# Side-chain replacements in a minibinder for a DUF4426 protein

The target is a DUF4426 domain-containing protein from Gammaproteobacteria.

Target sequence: MQKHKFKHTLLSLALLLCSLTALATDKPNQTDFERYTVRHVIFNSTFILPEIARSYGIKRSKYESLINVSVSELGQSGGLAVKLSGTSRNLLQQQKVLEFIEIKEQGTTYYLAPIKISGEEILHLHLSVVPEGEQAPLEVKFSQKVYSD

Starting binder sequence: MPKPSLLDIIKFQEFLEAVIEYFEKHGLDVDIEEFRKFAKKVLEELNKSGAFKKFLKLYQNNEEEMIEFYVREFFKDLEEQ

Structure prediction before any mutation:
Amino acid sequence: MQKHKFKHTLLSLALLLCSLTALATDKPNQTDFERYTVRHVIFNSTFILPEIARSYGIKRSKYESLINVSVSELGQSGGLAVKLSGTSRNLLQQQKVLEFIEIKEQGTTYYLAPIKISGEEILHLHLSVVPEGEQAPLEVKFSQKVYSD
Amino acid sequence: MPKPSLLDIIKFQEFLEAVIEYFEKHGLDVDIEEFRKFAKKVLEELNKSGAFKKFLKLYQNNEEEMIEFYVREFFKDLEEQ
Repeated sequence: MQKHKFKHTLLSLALLLCSLTALATDKPNQTDFERYTVRHVIFNSTFILPEIARSYGIKRSKYESLINVSVSELGQSGGLAVKLSGTSRNLLQQQKVLEFIEIKEQGTTYYLAPIKISGEEILHLHLSVVPEGEQAPLEVKFSQKVYSD
Repeated sequence: MPKPSLLDIIKFQEFLEAVIEYFEKHGLDVDIEEFRKFAKKVLEELNKSGAFKKFLKLYQNNEEEMIEFYVREFFKDLEEQ
């Protein structure tokens, strides 16, 4: 009899922990949802080797950063094709729509968008992700300090 | 020698974000210009030597050890300037 009560208690705790993970993430460059992980990184476009930038039509400039976004199933690596949109807003409240290009490479799909920067800025990012077969978007909001090269 | 892909460069940037998180976690105050300068030096060396994919594989399998190694090399580079 005591073992059955103990098993129900452990199951209830496991369900609670699952709910908590759906509400928040500890990692600054990723957000975990119930079924998906959204990963993002921002870096200056001059980190892209010139030959590679030419191959993808990416502009290299000390005044442009790139945001990369990839979406996987929770607990997996890689990247799924999704419907992705987003905005960046600076401290002057100037909002720009992120113009993502889709890149497919060796079974991985990911997205890049340029962000124009001037000197040192704090950007507020808002991403909206709709994985295939889903109706409600996954919303990711974060702030990041960026630097011109 | 294998050339890095765009995905390889993006994964290197993810590694650099993990290094920044390590600095913040340990209360290390780092000059961003020196960090970026060293990062570009490492990127160029990995590209020139053909070791880019090997570096990323080592990181994937040994995350904390690779971050700590990188941090030690970064501070060593600062001392030599």

All structures and binding effects described here are computed predictions, not measurements.

## L to I at position 6

Binder L6, in helix 1, packs against target I48, I52, Y56, I58, Y110 and L112. Its replacement is predicted to destabilize the complex, so the starting design remains the reference against which candidates are compared. Isoleucine gains target I103 but loses I58 and Y110, and the binder shifts. Branching next to the backbone probably suits this hydrophobic pocket less well.

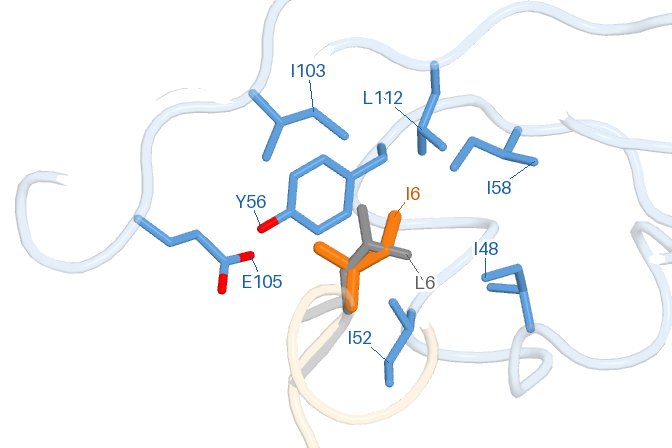
L to I at position 6, with the old side chain gray, the new one orange, and target residues including I48, I52, Y56 and I103 blue. Each close-up shows one of several predicted models, with close polar atoms joined by dashes; some don't hold up in repeat predictions, and the text doesn't count them.

## Q to F at position 13 and R to Y at position 36

Binder Q13, in helix 1, lies against target F43 and F47, while R36, in helix 2, forms a salt bridge with target D149. Together the replacements are predicted to destabilize the complex and are dropped. F13 adds target V41, but Y36 gives up the salt bridge and only grazes F47. The binder shifts and its L43 leaves F47. Either replacement could be responsible.

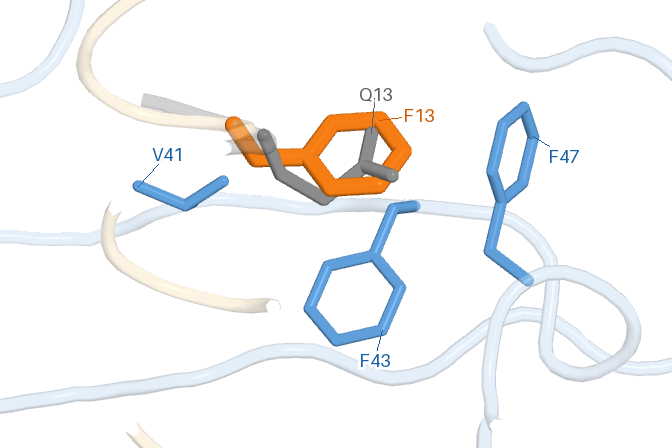
Q to F at position 13, near target V41, F43 and F47.

## L to G at position 6

This candidate removes the binder's leucine side chain from the hydrophobic pocket. The predicted destabilization is large, and L6 stays. Glycine makes only marginal contact with target I52, Y56, E105 and Y110, probably leaving the pocket unfilled.

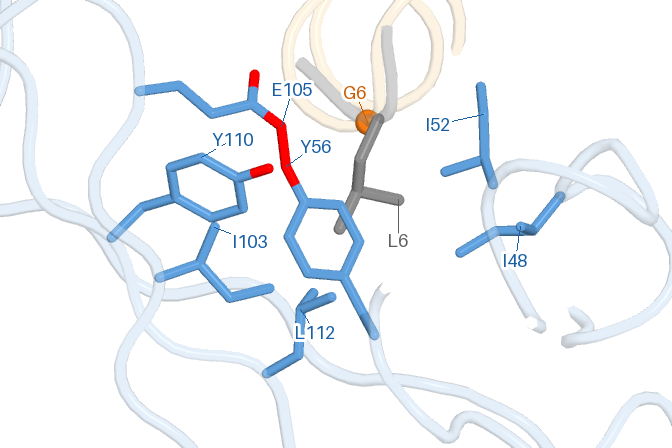
L to G at position 6, near target I48, I52, Y56 and Y110.

## L to M at position 6 and K to R at position 40

Binder L6 fills the pocket, while K40, in helix 2, hydrogen bonds to target T46, packs against F47 and pairs with D149. Predicted stability is essentially unchanged, and the reference stands. Methionine keeps the pocket contacts except I58. Arginine preserves the lysine's interactions and adds a hydrogen bond to the T46 backbone. Both seem to conserve the necessary chemistry, although opposing effects could cancel.

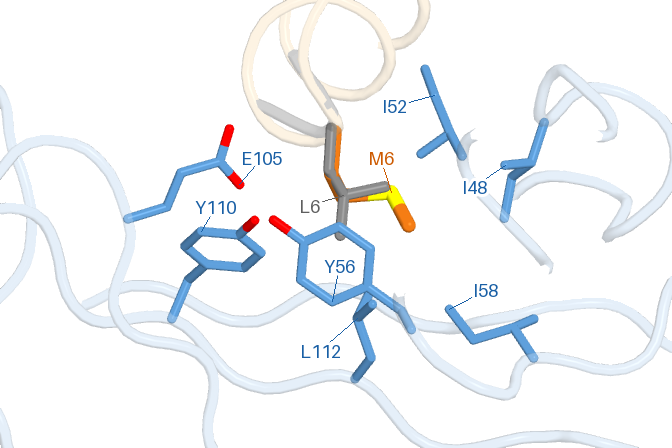
L to M at position 6, near target I48, I52, Y56, Y110 and L112.

## E to K at position 33

Binder E33, in helix 2, has no persistent contact with the target. Reversing its charge is predicted to stabilize the complex, and this candidate becomes the reference. K33 has no persistent partner either, and binder L43 loses contact with target F47. The contacts do not explain the gain.

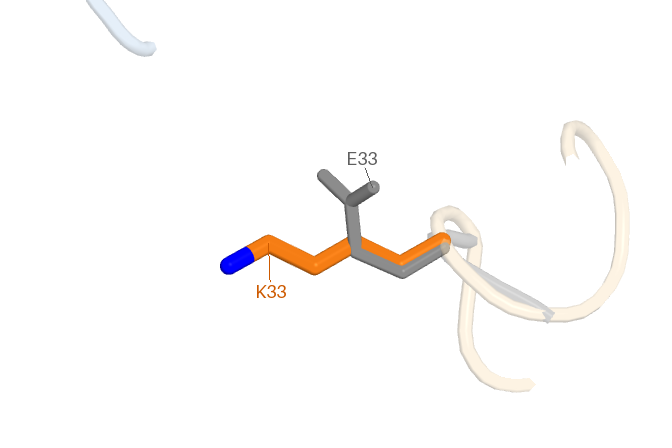
E to K at position 33, with no target residue close enough to be drawn.

## K to H at position 25 and K to R at position 40

Binder K25, in helix 1, brushes target D26, and K40 engages T46, F47 and D149. The pair leaves predicted stability about the same and is not retained. H25 makes no lasting target contact, while R40 again keeps the lysine's partners and bonds to the T46 backbone. Either long, positive side chain appears acceptable at position 40.

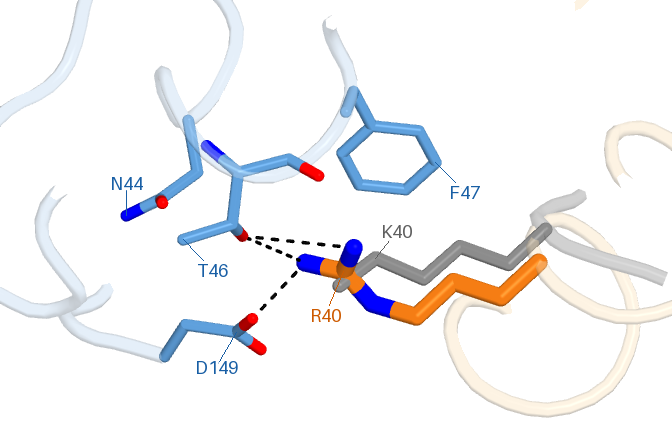
K to R at position 40, near target T46, F47 and D149.

## I to S at position 10

Binder I10, in helix 1, packs against target F43, N68 and Y110. Serine is predicted to destabilize the complex greatly, so I10 stays. S10 touches target V41 and hydrogen bonds to N68, but loses both aromatic partners as the binder shifts. A hydrogen bond apparently cannot make up for that hydrophobic packing.

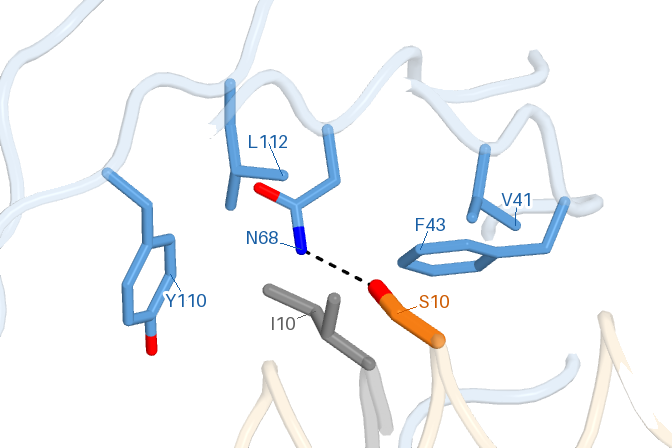
I to S at position 10, near target V41, F43, N68 and Y110.

## A to F at position 39

Binder A39, in helix 2, sits against target F47. The candidate is predicted to destabilize the complex and is set aside. Despite its size, F39 makes only glancing contact with F47. The space probably suits a methyl group better than a ring.

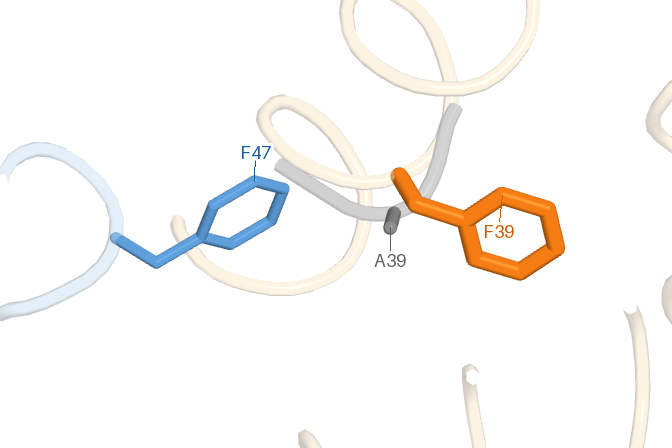
A to F at position 39, beside target F47.

## Y to L at position 22

Binder Y22, in helix 1, has no regular partner on the target. Destabilization is predicted for leucine, and the reference is kept. L22 touches target T21, while binder H26 and E64 meet target L17 and A22. These added contacts, outside the main site, do not explain the loss; the tyrosine may support the binder's own fold.

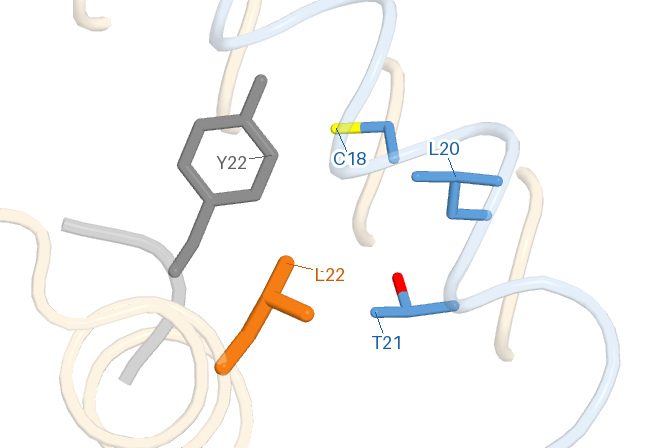
Y to L at position 22, near target C18, L20 and T21.

## R to S at position 36

In the current reference, binder R36 hydrogen bonds to target N44 and the backbones of Y147 and S148, and packs against Y147. Serine has little effect on predicted stability and is not adopted. S36 only skims target F47 and D149, while the backbone of binder L7 gains hydrogen bonds to target E105 and Y110. The arginine's exposed bonds may be worth little, or their loss may be offset.

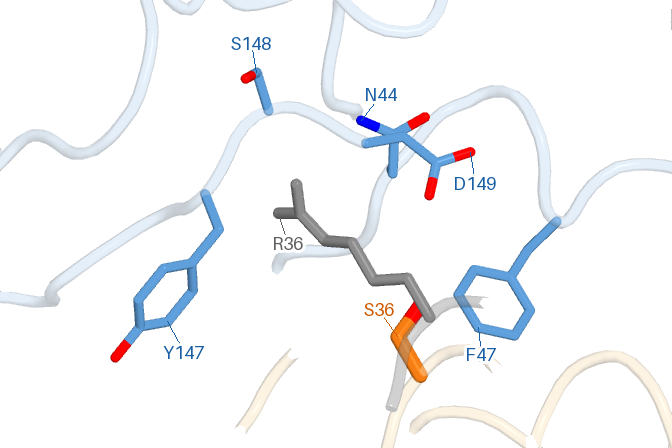
R to S at position 36, near target N44, F47, Y147, S148 and D149.

## L to S at position 6

Here a small polar residue replaces the binder leucine that contacts target I48, I52, Y56 and their neighbors. It is predicted to destabilize the complex severely and is discarded. S6 hydrogen bonds to target E105 but loses the hydrophobic packing. As with glycine, the likely cause is an empty pocket.

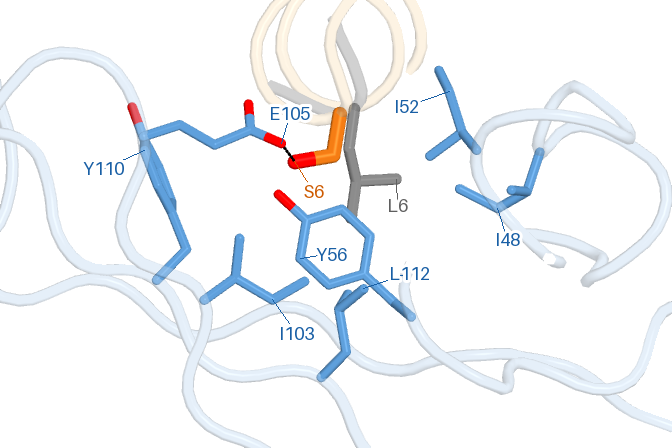
L to S at position 6, near target I48, I52, Y56 and E105.

## K to A at position 40

Binder K40 contacts target T46, F47 and D149. Shortening it is predicted to destabilize the complex, so lysine stays. A40 loses the hydrogen bond and salt bridge and scarcely reaches F47, although binder R36 now pairs with D149. Given the apparent tolerance of arginine, length and positive charge probably both help here.

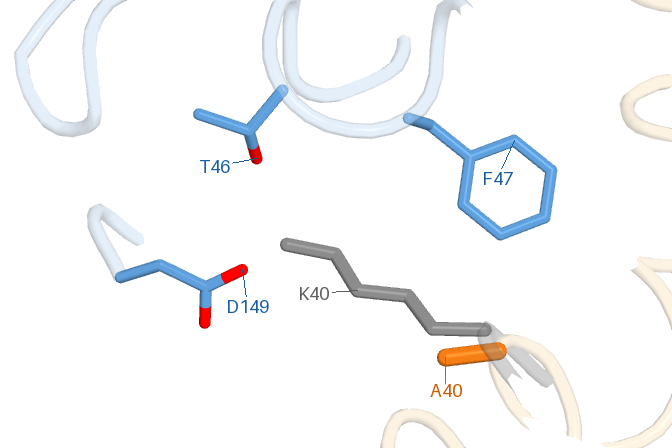
K to A at position 40, near target T46, F47 and D149.

## E to Y at position 17

Binder E17, in helix 1, lightly touches target N29, V41, I42 and Q144. The predicted effect of tyrosine is neutral, and the reference stands. Y17 packs against N29, V41 and Q144 and hydrogen bonds to Q144 and the I42 backbone, while binder L43 loses target L49. The cost of shedding water from these polar groups may cancel the benefit.

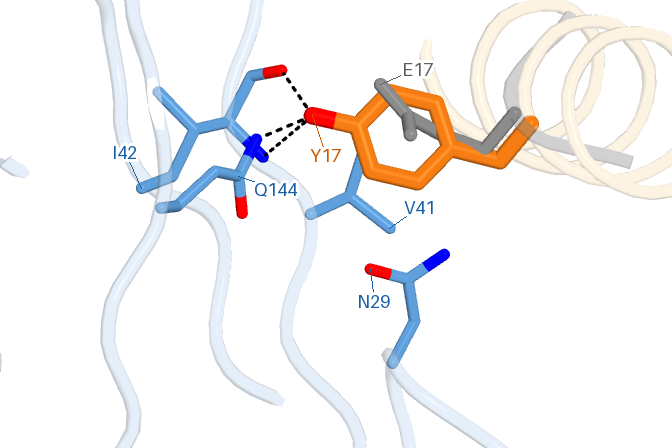
E to Y at position 17, near target N29, V41, I42 and Q144.

## R to Y at position 36

Binder R36, which bonds to target N44, Y147 and S148, is now replaced by tyrosine alone. This is predicted to stabilize the complex, giving a new reference that also carries K33. Y36 packs against target F47 and Y147, and binder L43 regains F47. Since serine was neutral, the gain plausibly comes from added aromatic packing. F13 becomes the likelier culprit in the earlier pairing, though that candidate also lacked K33.

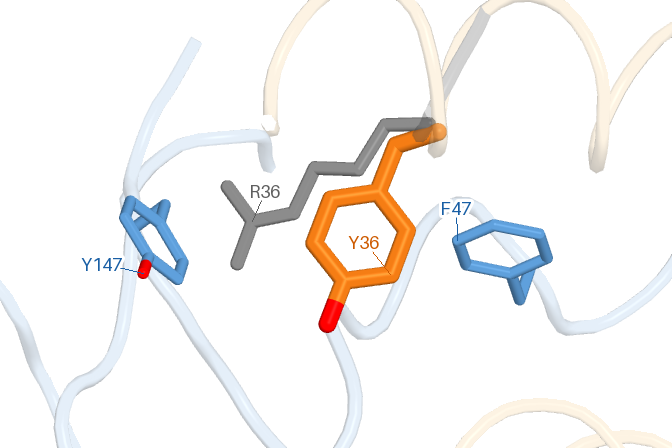
R to Y at position 36, near target F47 and Y147.

## Q to M at position 13 and E to K at position 24

Binder Q13 rests against target F43 and F47, while E24, also in helix 1, has no sustained target contact. The pair is predicted to stabilize the complex, and both replacements enter the reference. M13 keeps both aromatic partners, K24 finds no lasting partner, and binder K3 gains a salt bridge with target E51. Flexible, nonpolar methionine may suit the rings better than an amide does, but its contribution cannot be separated from the charge reversal.

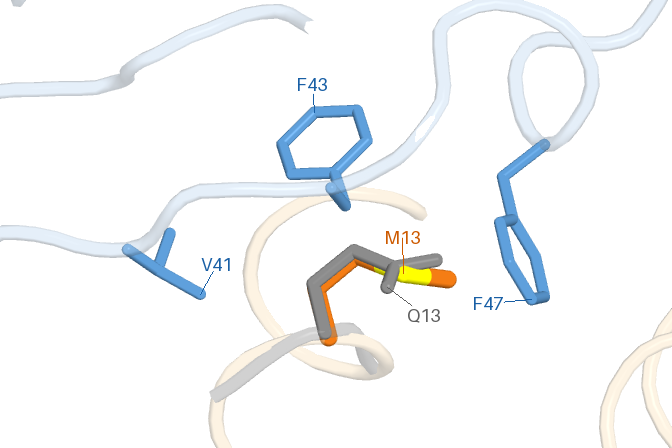
Q to M at position 13, near target V41, F43 and F47.

## S to E at position 5 and E to D at position 21

Binder S5, in the loop before helix 1, grazes target I52 and E105. Binder E21, in that helix, packs against target P28 near the like-charged D26. Predicted stability hardly moves, and neither replacement is kept. E5 hydrogen bonds to target Q106 but approaches the negative E105. D21 keeps P28 and avoids D26, while binder K3 loses its salt bridge. Gains and losses may balance.

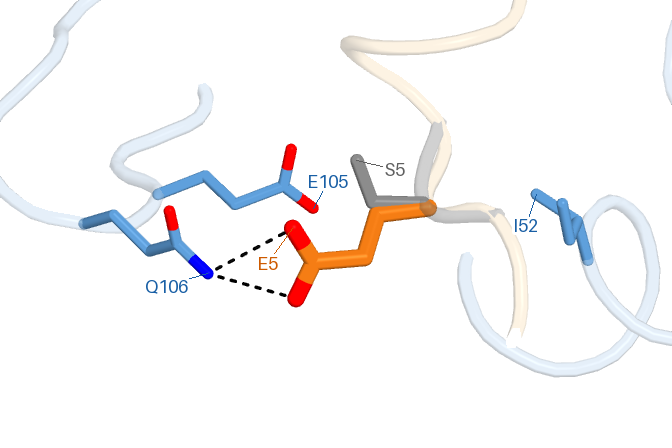
S to E at position 5, near target I52, E105 and Q106.

## The resulting design

The best design combines Q to M at position 13, E to K at position 24, E to K at position 33 and R to Y at position 36. Together they are predicted to stabilize the complex greatly relative to the start, and the interface is modelled with confidence.

Final binder sequence: MPKPSLLDIIKFMEFLEAVIEYFKKHGLDVDIKEFYKFAKKVLEELNKSGAFKKFLKLYQNNEEEMIEFYVREFFKDLEEQ

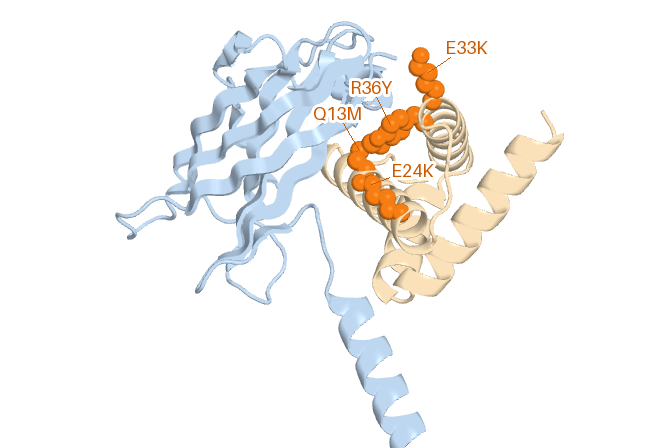
The whole final complex, with the target pale blue, the binder pale orange and the side chains that differ from the start as orange spheres.

## What the predictions favor

The predictions favor hydrophobic anchors on binder helix 1. Position 6 needs leucine, or possibly methionine, for the pocket around target I48, I52, Y56 and Y110. Position 10 favors isoleucine over serine against target F43 and Y110.

Around target F47, they favor a small residue at binder position 39, a tyrosine at 36 that also reaches target Y147, and a long, positive side chain at 40 for target T46 and D149. Methionine at binder position 13 and lysines at 24 and 33 belong to the best design, but only K33 shows a benefit in isolation, and its basis is unclear.

Replacements to avoid in the binder are glycine, serine or isoleucine at 6, serine at 10, leucine at 22, phenylalanine at 39, alanine at 40 and, less certainly, phenylalanine at 13. Extra hydrogen bonds alone are a poor guide to predicted stability, and they do not compensate for a lost hydrophobic anchor.